The target is a putative restriction endonuclease domain-containing protein from Gammaproteobacteria.

Target sequence: MGSLNHSLIQAQLTRLLPDENFTIAVELSLDVSQTDLSQFGLKVKEELKPDISLYEETYEPNPREDIVKMSKMPSLAIEILSPTQGFNDIFPKFKAYFALGVKSCWLVTPALESVAVYSVGQYKPYDIAHDTEVIDETLNIRLPPQKIFRKKKVGKLD

Starting binder sequence: NEKEIFKKIFERLKNLYLRAKSYEETGDPKMAKALKKVLKKELKDLKDYLKEHGKDGKELEKKIDEILNQ

Co-folded model of the target and the binder:
Amino acid sequence: MGSLNHSLIQAQLTRLLPDENFTIAVELSLDVSQTDLSQFGLKVKEELKPDISLYEETYEPNPREDIVKMSKMPSLAIEILSPTQGFNDIFPKFKAYFALGVKSCWLVTPALESVAVYSVGQYKPYDIAHDTEVIDETLNIRLPPQKIFRKKKVGKLD
Amino acid sequence: NEKEIFKKIFERLKNLYLRAKSYEETGDPKMAKALKKVLKKELKDLKDYLKEHGKDGKELEKKIDEILNQ
């Protein structure tokens, strides 16, 4: 499920996330066939496909082998909230991601211009009005929320 | 502790909501009204989650209702 704001922020995050020694994947399905997702309040065969996944390894396209569902869990899973979604749609997914070995999860809420960084037992929210950096201490990622949520001005650079 | 996380989420949404109400009186009423609407939705989504999944969430649900029913 998408929207213009969802798409714009997804693309912007892809450009801003670190990519040296990392792999950024967009809407990559995870292989969760060995896990009963109903324990997290999800459908038994729910598809887990983070809007953005970050891997702490390098993966390159392989024309001889294309992986449809990724068995290795990302270090970071990012979910960007669409207008029809709420907390009750996303938080069960984060519980599943952590149980599967994901280290950090970000909930990006475009309407609030906010990024909430979750790790096991922790919740650290950030927004454009109150913060100069979104900080993920687990992965050592720091991003200005102003860049995440603001569109570039045509013909000007900062 | 999941219960503590929900309390932190509530406190953040409450503080943002109260700030938006104050801003409506002293700043841009149209922007504040739009922000209040989003924050009420976020509070309702948290309440719905607590009703369906939260075992000791009744106290927090009441606090959310107090904000939503002003």

Every structure here is a computed model of binder and target, and every binding outcome is a prediction, not a measurement.

Q: The first trial changes the binder's isoleucine 5 to leucine and lysine 8 to serine. How does it compare with its parent, the best design so far?

A: It comes out far behind in the prediction. In the parent, both residues lie in helix 1 against the target's Tyr123, and Ile5 also meets target Gly121. The variant cannot be placed reliably, so the cause is unclear. The starting design remains the parent.

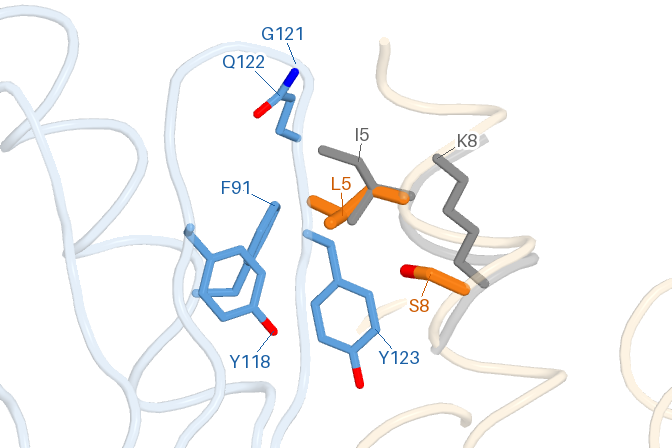
Isoleucine 5 to leucine and lysine 8 to serine, overlaid on the parent's pose near target Gly121 and Tyr123, with old side chains gray, new ones orange and target residues blue. Throughout, dashed lines are the polar contacts of just the one model drawn; some don't hold up in repeat predictions, and the text doesn't count them.

Q: What about asparagine 1 to leucine, leucine 16 to valine and tyrosine 49 to arginine?

A: The set is computed to be strongly unfavorable and is dropped. Leu1 gains contact with the target's Gly121, and Val16 with its Leu112. In helix 2, Tyr49 lies against target Phe87, Asn88, Phe91 and Pro92, whereas Arg49 hydrogen-bonds to Asn88 and leaves Phe91. A charged side chain may suit this largely nonpolar patch poorly, though it is not tested alone.

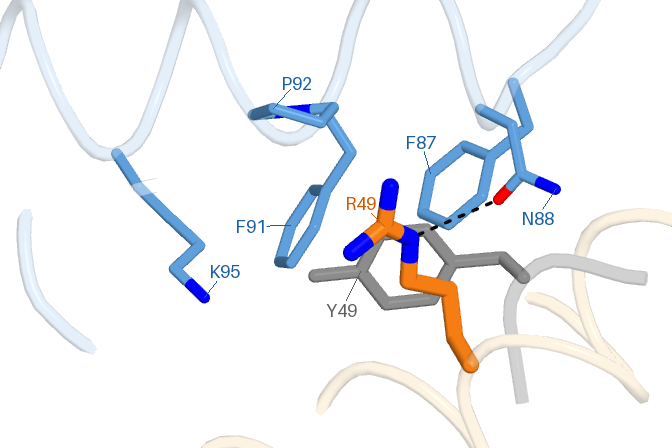
Tyrosine 49 to arginine, with target Phe87, Asn88, Phe91 and Pro92.

Q: How do arginine 12 to tyrosine and glutamate 42 to leucine fare?

A: They come out ahead in the prediction, and the variant becomes the parent. In helix 1, Tyr12 keeps the arginine's contact with target Pro125, swaps a salt bridge to target Asp127 for a hydrogen bond, and gives up the bond to target Ser114. In helix 2, Glu42 only grazes the target, while Leu42 settles against its Phe87 and Leu112. Replacing a charge with hydrocarbon beside these nonpolar residues plausibly helps, but either substitution could be responsible.

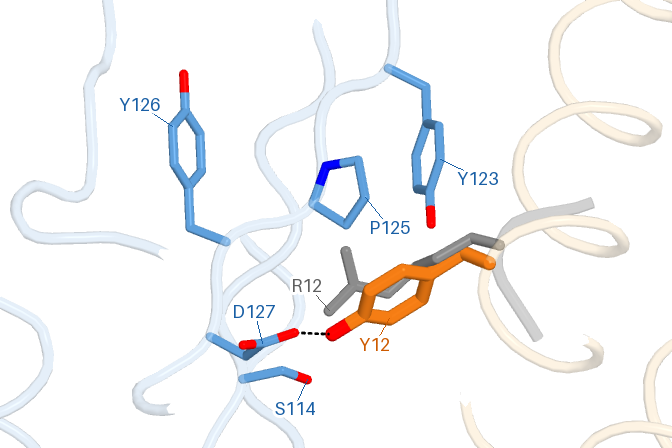
Arginine 12 to tyrosine, with target Ser114, Pro125 and Asp127.

Q: What follows from lysine 41 to glutamine and aspartate 48 to proline, both in helix 2?

A: The variant falls far behind in the prediction and is set aside. Lys41's hydrogen bond to the backbone of target Gln85 disappears, and Pro48 makes no lasting contact. The binder shifts, pulling its Leu42 off target Leu112 and its Tyr49 off target Asn88 and Pro92. Proline lacks the backbone hydrogen a helix needs, which may contribute.

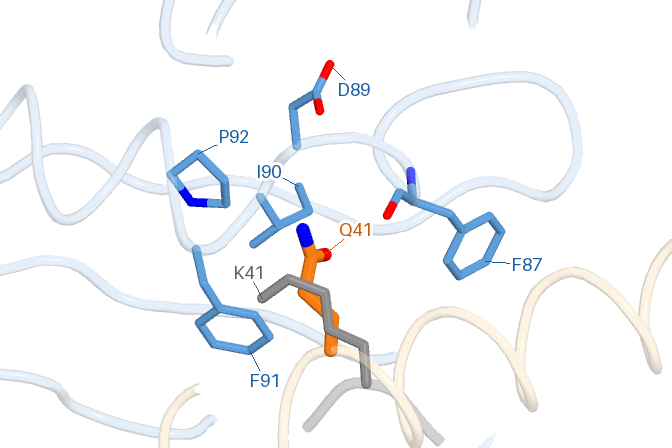
Lysine 41 to glutamine, with the parent overlaid on the new pose near target Phe87 and Phe91.

Q: And lysine 8 to tryptophan with lysine 41 to histidine?

A: This pair is computed to be very unfavorable, and the parent stays. The lysines reach the target's Tyr123 and its Gln85 backbone, respectively, but the variant has no dependable pose. Histidine may be too short to replace Lys41's hydrogen bond, or tryptophan may fit badly.

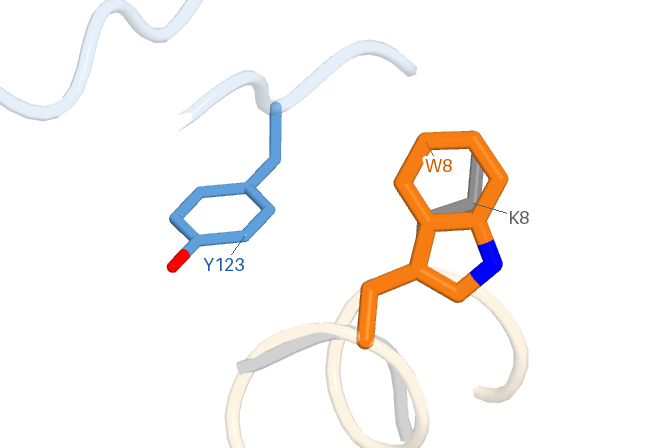
Lysine 8 to tryptophan, overlaid on the parent's pose beside target Tyr123.

Q: What happens with aspartate 45 to tyrosine and glutamate 52 to aspartate?

A: The prediction puts them far behind, and neither is kept. In helix 2, Asp45 sits against the target's Gly86 and Phe87, while Glu52 only brushes its Asn88. No trustworthy complex emerges, perhaps because a large ring has no room so near the target's backbone.

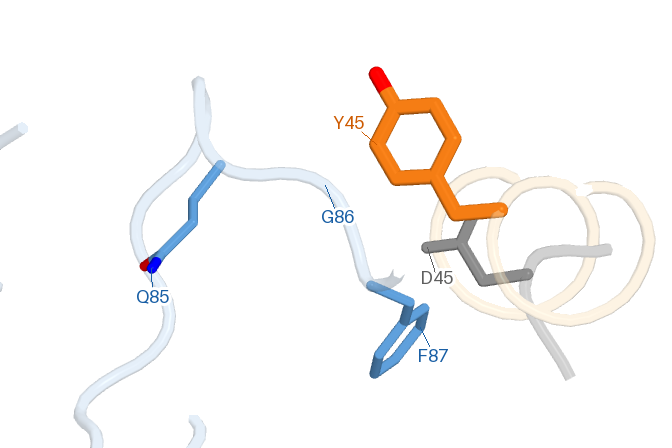
Aspartate 45 to tyrosine, with target Gln85, Gly86 and Phe87.

Q: How does helix 2 respond to aspartate 48 to histidine, tyrosine 49 to isoleucine and histidine 53 to serine?

A: The result is computed to be roughly neutral, so the parent stands. His48 makes firmer contact with target Asn88, and Ser53 loses the histidine's faint contacts. Ile49 keeps the target's Asn88 and Phe91 and trades its Pro92 for Phe87. In this combination, a nonpolar side chain without a ring seems adequate at 49.

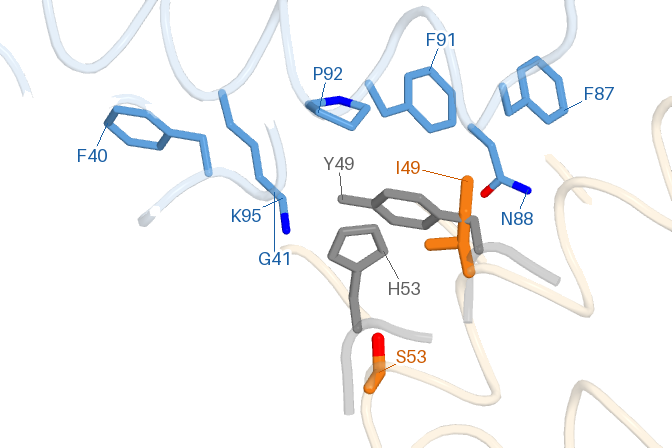
Tyrosine 49 to isoleucine and histidine 53 to serine, with target Phe87, Asn88, Phe91 and Pro92.

Q: What if lysine 41 to glutamine is paired with aspartate 45 to leucine?

A: The pair is computed to be highly unfavorable and is discarded. The parent's residues meet the target's loop at Gln85 and Gly86, and Phe87 just beyond. The variant's placement is uncertain, but a shorter reach at 41 or added nonpolar bulk at 45 could spoil the fit to this exposed backbone.

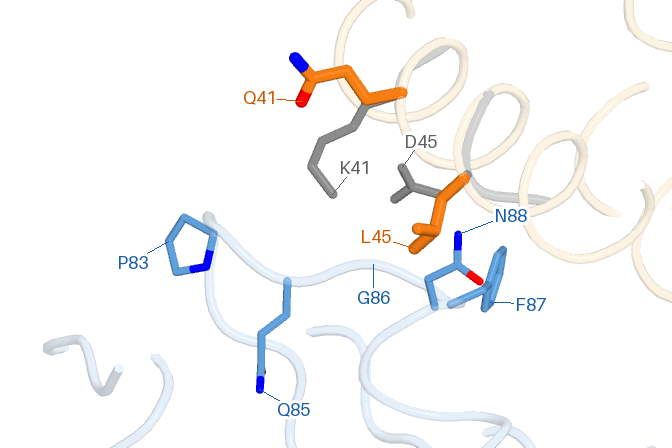
Aspartate 45 to leucine and lysine 41 to glutamine, overlaid on the parent's pose near target Gln85, Gly86 and Phe87.

Q: Where do leucine 13 to valine, valine 38 to glutamate and aspartate 48 to glutamate leave the design?

A: It ends up far behind in the prediction, so the parent is unchanged. In helix 1, the shorter Val13 no longer reaches target Phe87. In helix 2, Glu38 still touches target Ala111, now bringing a charge to a nonpolar spot, and Glu48 only skims target Asn88, like the aspartate. The lost contact and the new charge are both plausible causes.

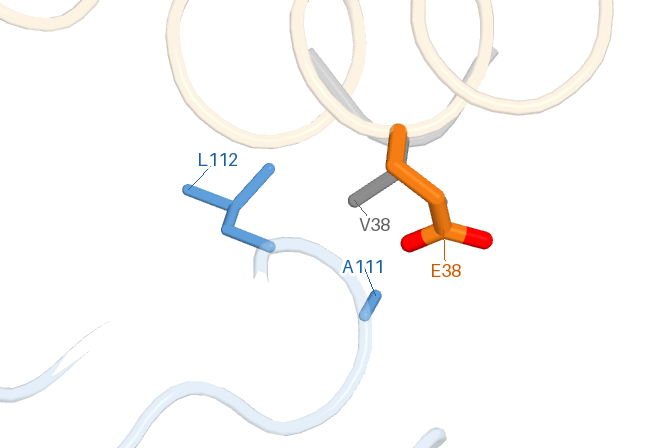
Valine 38 to glutamate, with target Ala111 and Leu112.

Q: What comes of asparagine 1 to glutamine and leucine 42 to arginine?

A: They are computed to be sharply unfavorable and are not retained. The binder's first residue hardly meets the target in either form. Arg42 keeps target Phe87 but exchanges target Leu112 for Leu81, and the binder's Lys41 loses its backbone hydrogen bond. A charge among these nonpolar residues is the likelier problem.

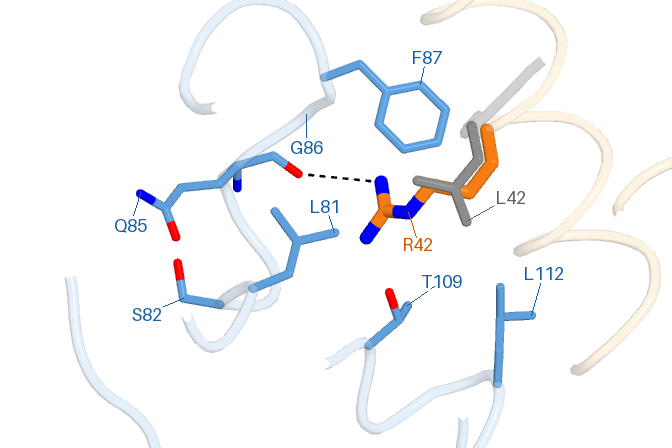
Leucine 42 to arginine, with target Leu81, Phe87 and Leu112.

Q: What is the effect of lysine 36 to methionine and aspartate 45 to serine?

A: This variant is computed to be favorable and takes over as the parent. Position 36, in helix 2, has no stable target contact before or after. Where Asp45 rests on the target's Gly86 and Phe87, Ser45 hydrogen-bonds to the Phe87 backbone, and the binder's Lys41 moves its bond from the backbone of target Gln85 to that of Pro83. A small hydroxyl appears to suit this tight spot, although Met36 may contribute indirectly.

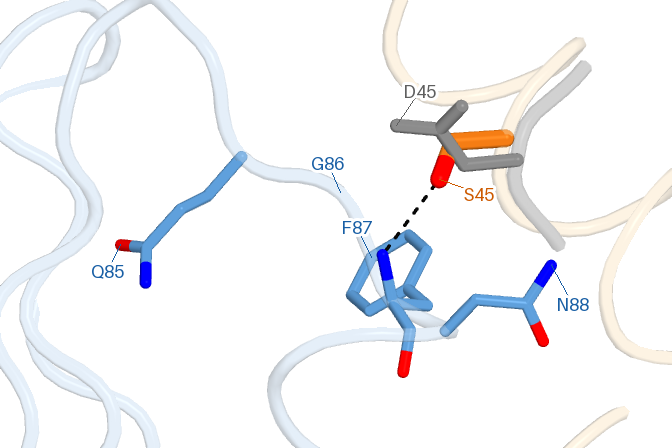
Aspartate 45 to serine, with target Gln85, Gly86 and Phe87.

Q: How about leucine 35 to tryptophan, leucine 46 to phenylalanine and tyrosine 49 to tryptophan?

A: The trio trails far behind in the prediction and is dropped. Along the parent's helix 2, Leu35 grazes the target's Ala111 and Leu112, Leu46 meets its Phe87, and Tyr49 covers its Phe87, Asn88, Phe91 and Pro92 while hydrogen-bonding to its Lys95. The variant has no convincing pose, possibly because the larger rings crowd this face.

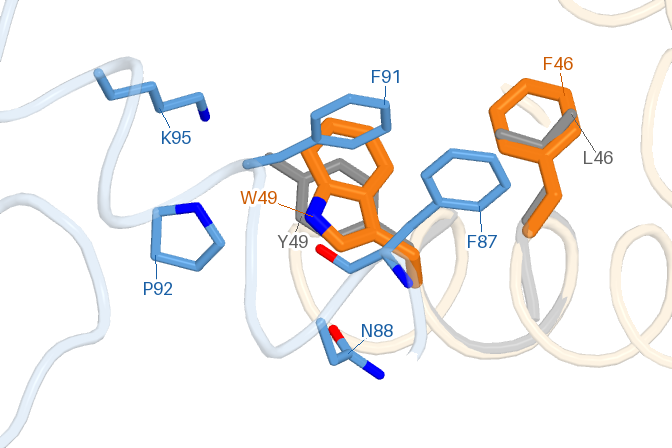
Tyrosine 49 to tryptophan and leucine 46 to phenylalanine, overlaid on the parent's pose near target Phe87, Phe91 and Pro92.

Q: What do lysine 8 to tryptophan and serine 45 to tryptophan do?

A: They are computed to be strongly unfavorable, leaving the parent in place. Lys8 lies on target Tyr123 and Ser45 bonds to the target's Phe87 backbone, but the variant cannot be positioned with confidence. Crowding at 45 would agree with the tyrosine and leucine trials, though Trp8 has also appeared in an unfavorable pair.

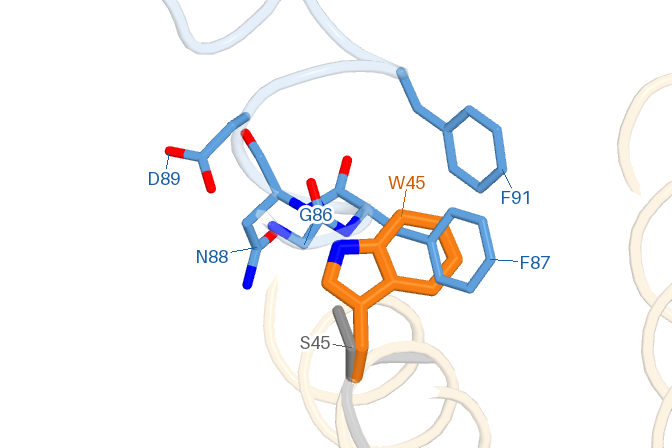
Serine 45 to tryptophan, overlaid on the parent's pose near target Gly86, Phe87 and Asn88.

Q: How do leucine 13 to histidine, leucine 16 to methionine and aspartate 48 to glutamate compare?

A: Together they come out ahead in the prediction and form the new parent. His13 and Met16 preserve the leucines' contacts with the target's Phe87 and Leu112, respectively. The longer Glu48 hydrogen-bonds to target Asn88, which aspartate hardly reaches. Meanwhile, the binder's Arg19 and Tyr49 lose their hydrogen bonds to target His130 and Lys95. The new bond may help, but Glu48 did not form it in its earlier trial, so its value probably depends on context.

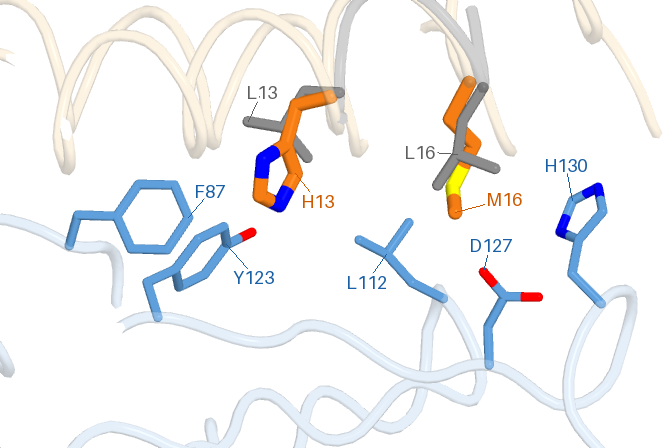
Leucine 13 to histidine and leucine 16 to methionine, with target Phe87 and Leu112.

Q: What about glutamate 2 to glycine, glutamate 48 to leucine and tyrosine 49 to aspartate?

A: The prediction places this variant far behind, and it is not kept. Glu2 only brushes target Lys95, so the other changes look more important. Leucine cannot make Glu48's hydrogen bond to target Asn88, and aspartate replaces a ring lying on target Phe91 and Pro92 with a short, charged group. With no reliable pose, this remains an inference.

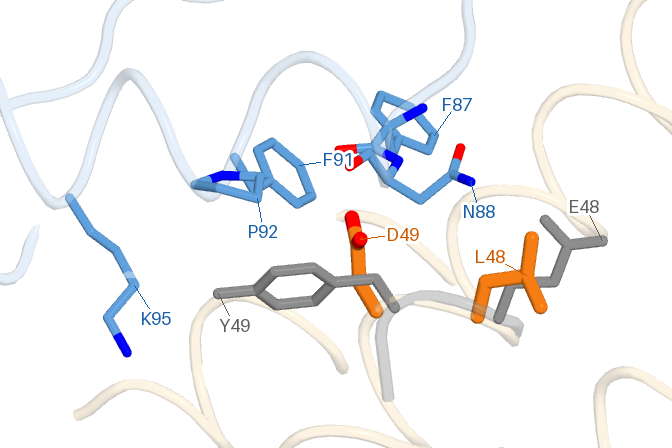
Tyrosine 49 to aspartate and glutamate 48 to leucine, overlaid on the parent's pose near target Asn88, Phe91 and Pro92.

Q: What results from leucine 39 to glutamine and serine 45 to alanine?

A: The outcome is computed to be very unfavorable, and the parent holds. Glutamine puts a polar group where Leu39, in helix 2, touches target Leu112. Alanine removes the hydroxyl that can bond to the target's Phe87 backbone. Either might matter, and no dependable complex is available to distinguish them.

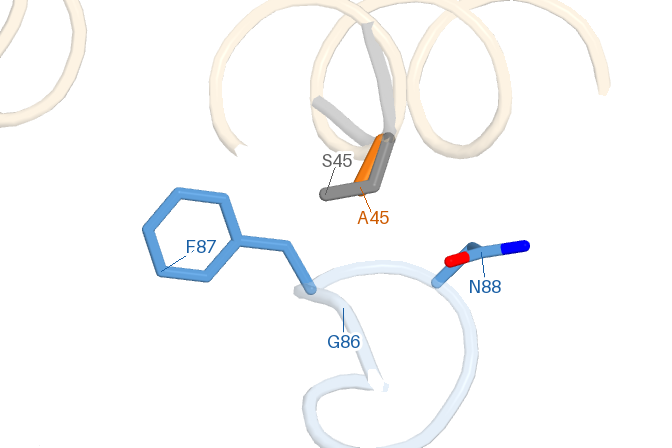
Serine 45 to alanine, overlaid on the parent's pose near target Gly86 and Phe87.

Q: And methionine 16 to leucine, arginine 19 to leucine and leucine 35 to phenylalanine?

A: These come out far behind in the prediction and are set aside, with no clear pose. Met16 lies on target Leu112, as leucine did in earlier parents. Arg19 only skims the target's His130, and Leu35 its Ala111 and Leu112. The contacts do not explain so large a drop.

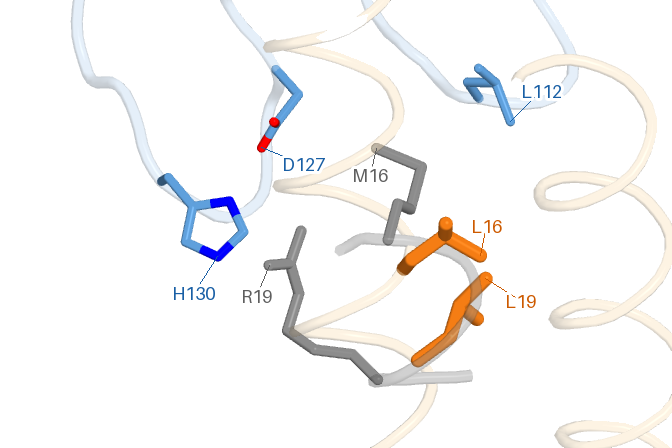
Arginine 19 to leucine and methionine 16 to leucine, overlaid on the parent's pose near target Leu112 and His130.

Q: How do lysine 8 to glycine and isoleucine 9 to valine fare in helix 1?

A: They come out about level in the prediction, and the parent is retained. Gly8 nearly loses contact with target Tyr123. Val9 keeps the target's Phe87, Phe91 and Tyr123 but leaves its Tyr118, which the binder's Ile5 now touches. That compensation may explain the tolerance, and Lys8 appears dispensable here.

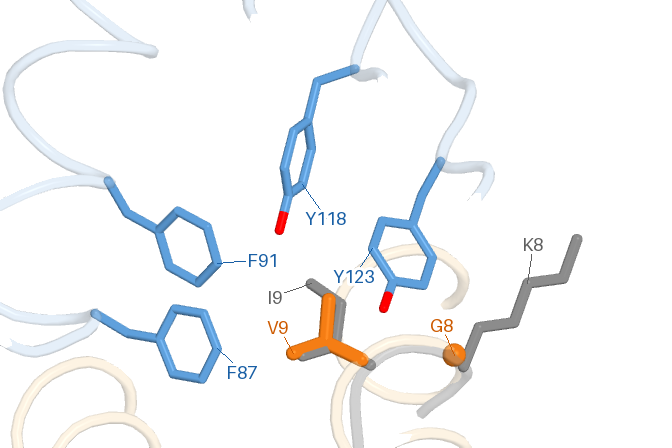
Isoleucine 9 to valine and lysine 8 to glycine, with target Phe87, Phe91, Tyr118 and Tyr123.

Q: Which design is best overall?

A: It is the last parent, which carries Tyr12, His13, Met16, Met36, Leu42, Ser45 and Glu48. It comes out far ahead of the start in the prediction, with a confidently modeled interface.

Final binder sequence: NEKEIFKKIFEYHKNMYLRAKSYEETGDPKMAKALMKVLKKLLKSLKEYLKEHGKDGKELEKKIDEILNQ

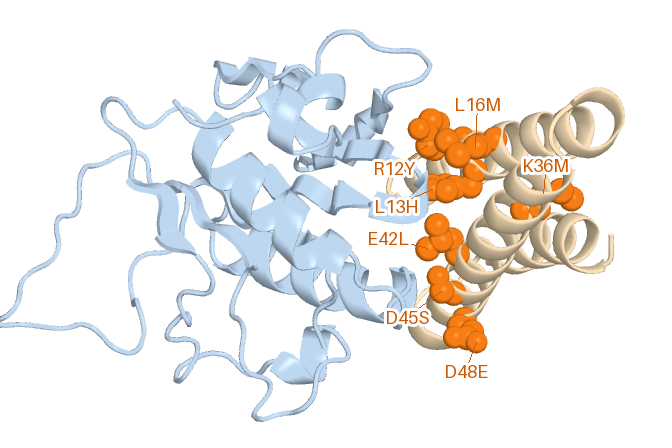
The final complex, with the target pale blue, the binder pale orange and side chains that differ from the start as orange spheres.

Q: What does this target want from a binder?

A: The predictions favor two helices that cover its nonpolar patches with snugly fitting side chains. In helix 1, hydrophobic residues at 5, 6 and 9 cover the target's Phe87, Phe91, Tyr118 and Tyr123 between them. Binder Tyr12 lies on target Pro125 and bonds to target Asp127, and position 13 seems to need enough length to reach target Phe87. The target's Ala111 and Leu112 suit nonpolar residues at binder positions 16, 38, 39 and 42, while binder Leu46 and a tyrosine or isoleucine at 49 meet the target helix bearing Phe87 and Phe91.

The favored polar contacts come from helix 2: a long lysine at 41 and a small serine at 45 bond to the target's backbone, and glutamate at 48 reaches target Asn88. The predictions argue against bulk at 45, charge at 38, 42 or 49, proline within helix 2 and several enlarged side chains at once. Since every trial combines substitutions, these preferences are inferred from patterns and are not established for any single position.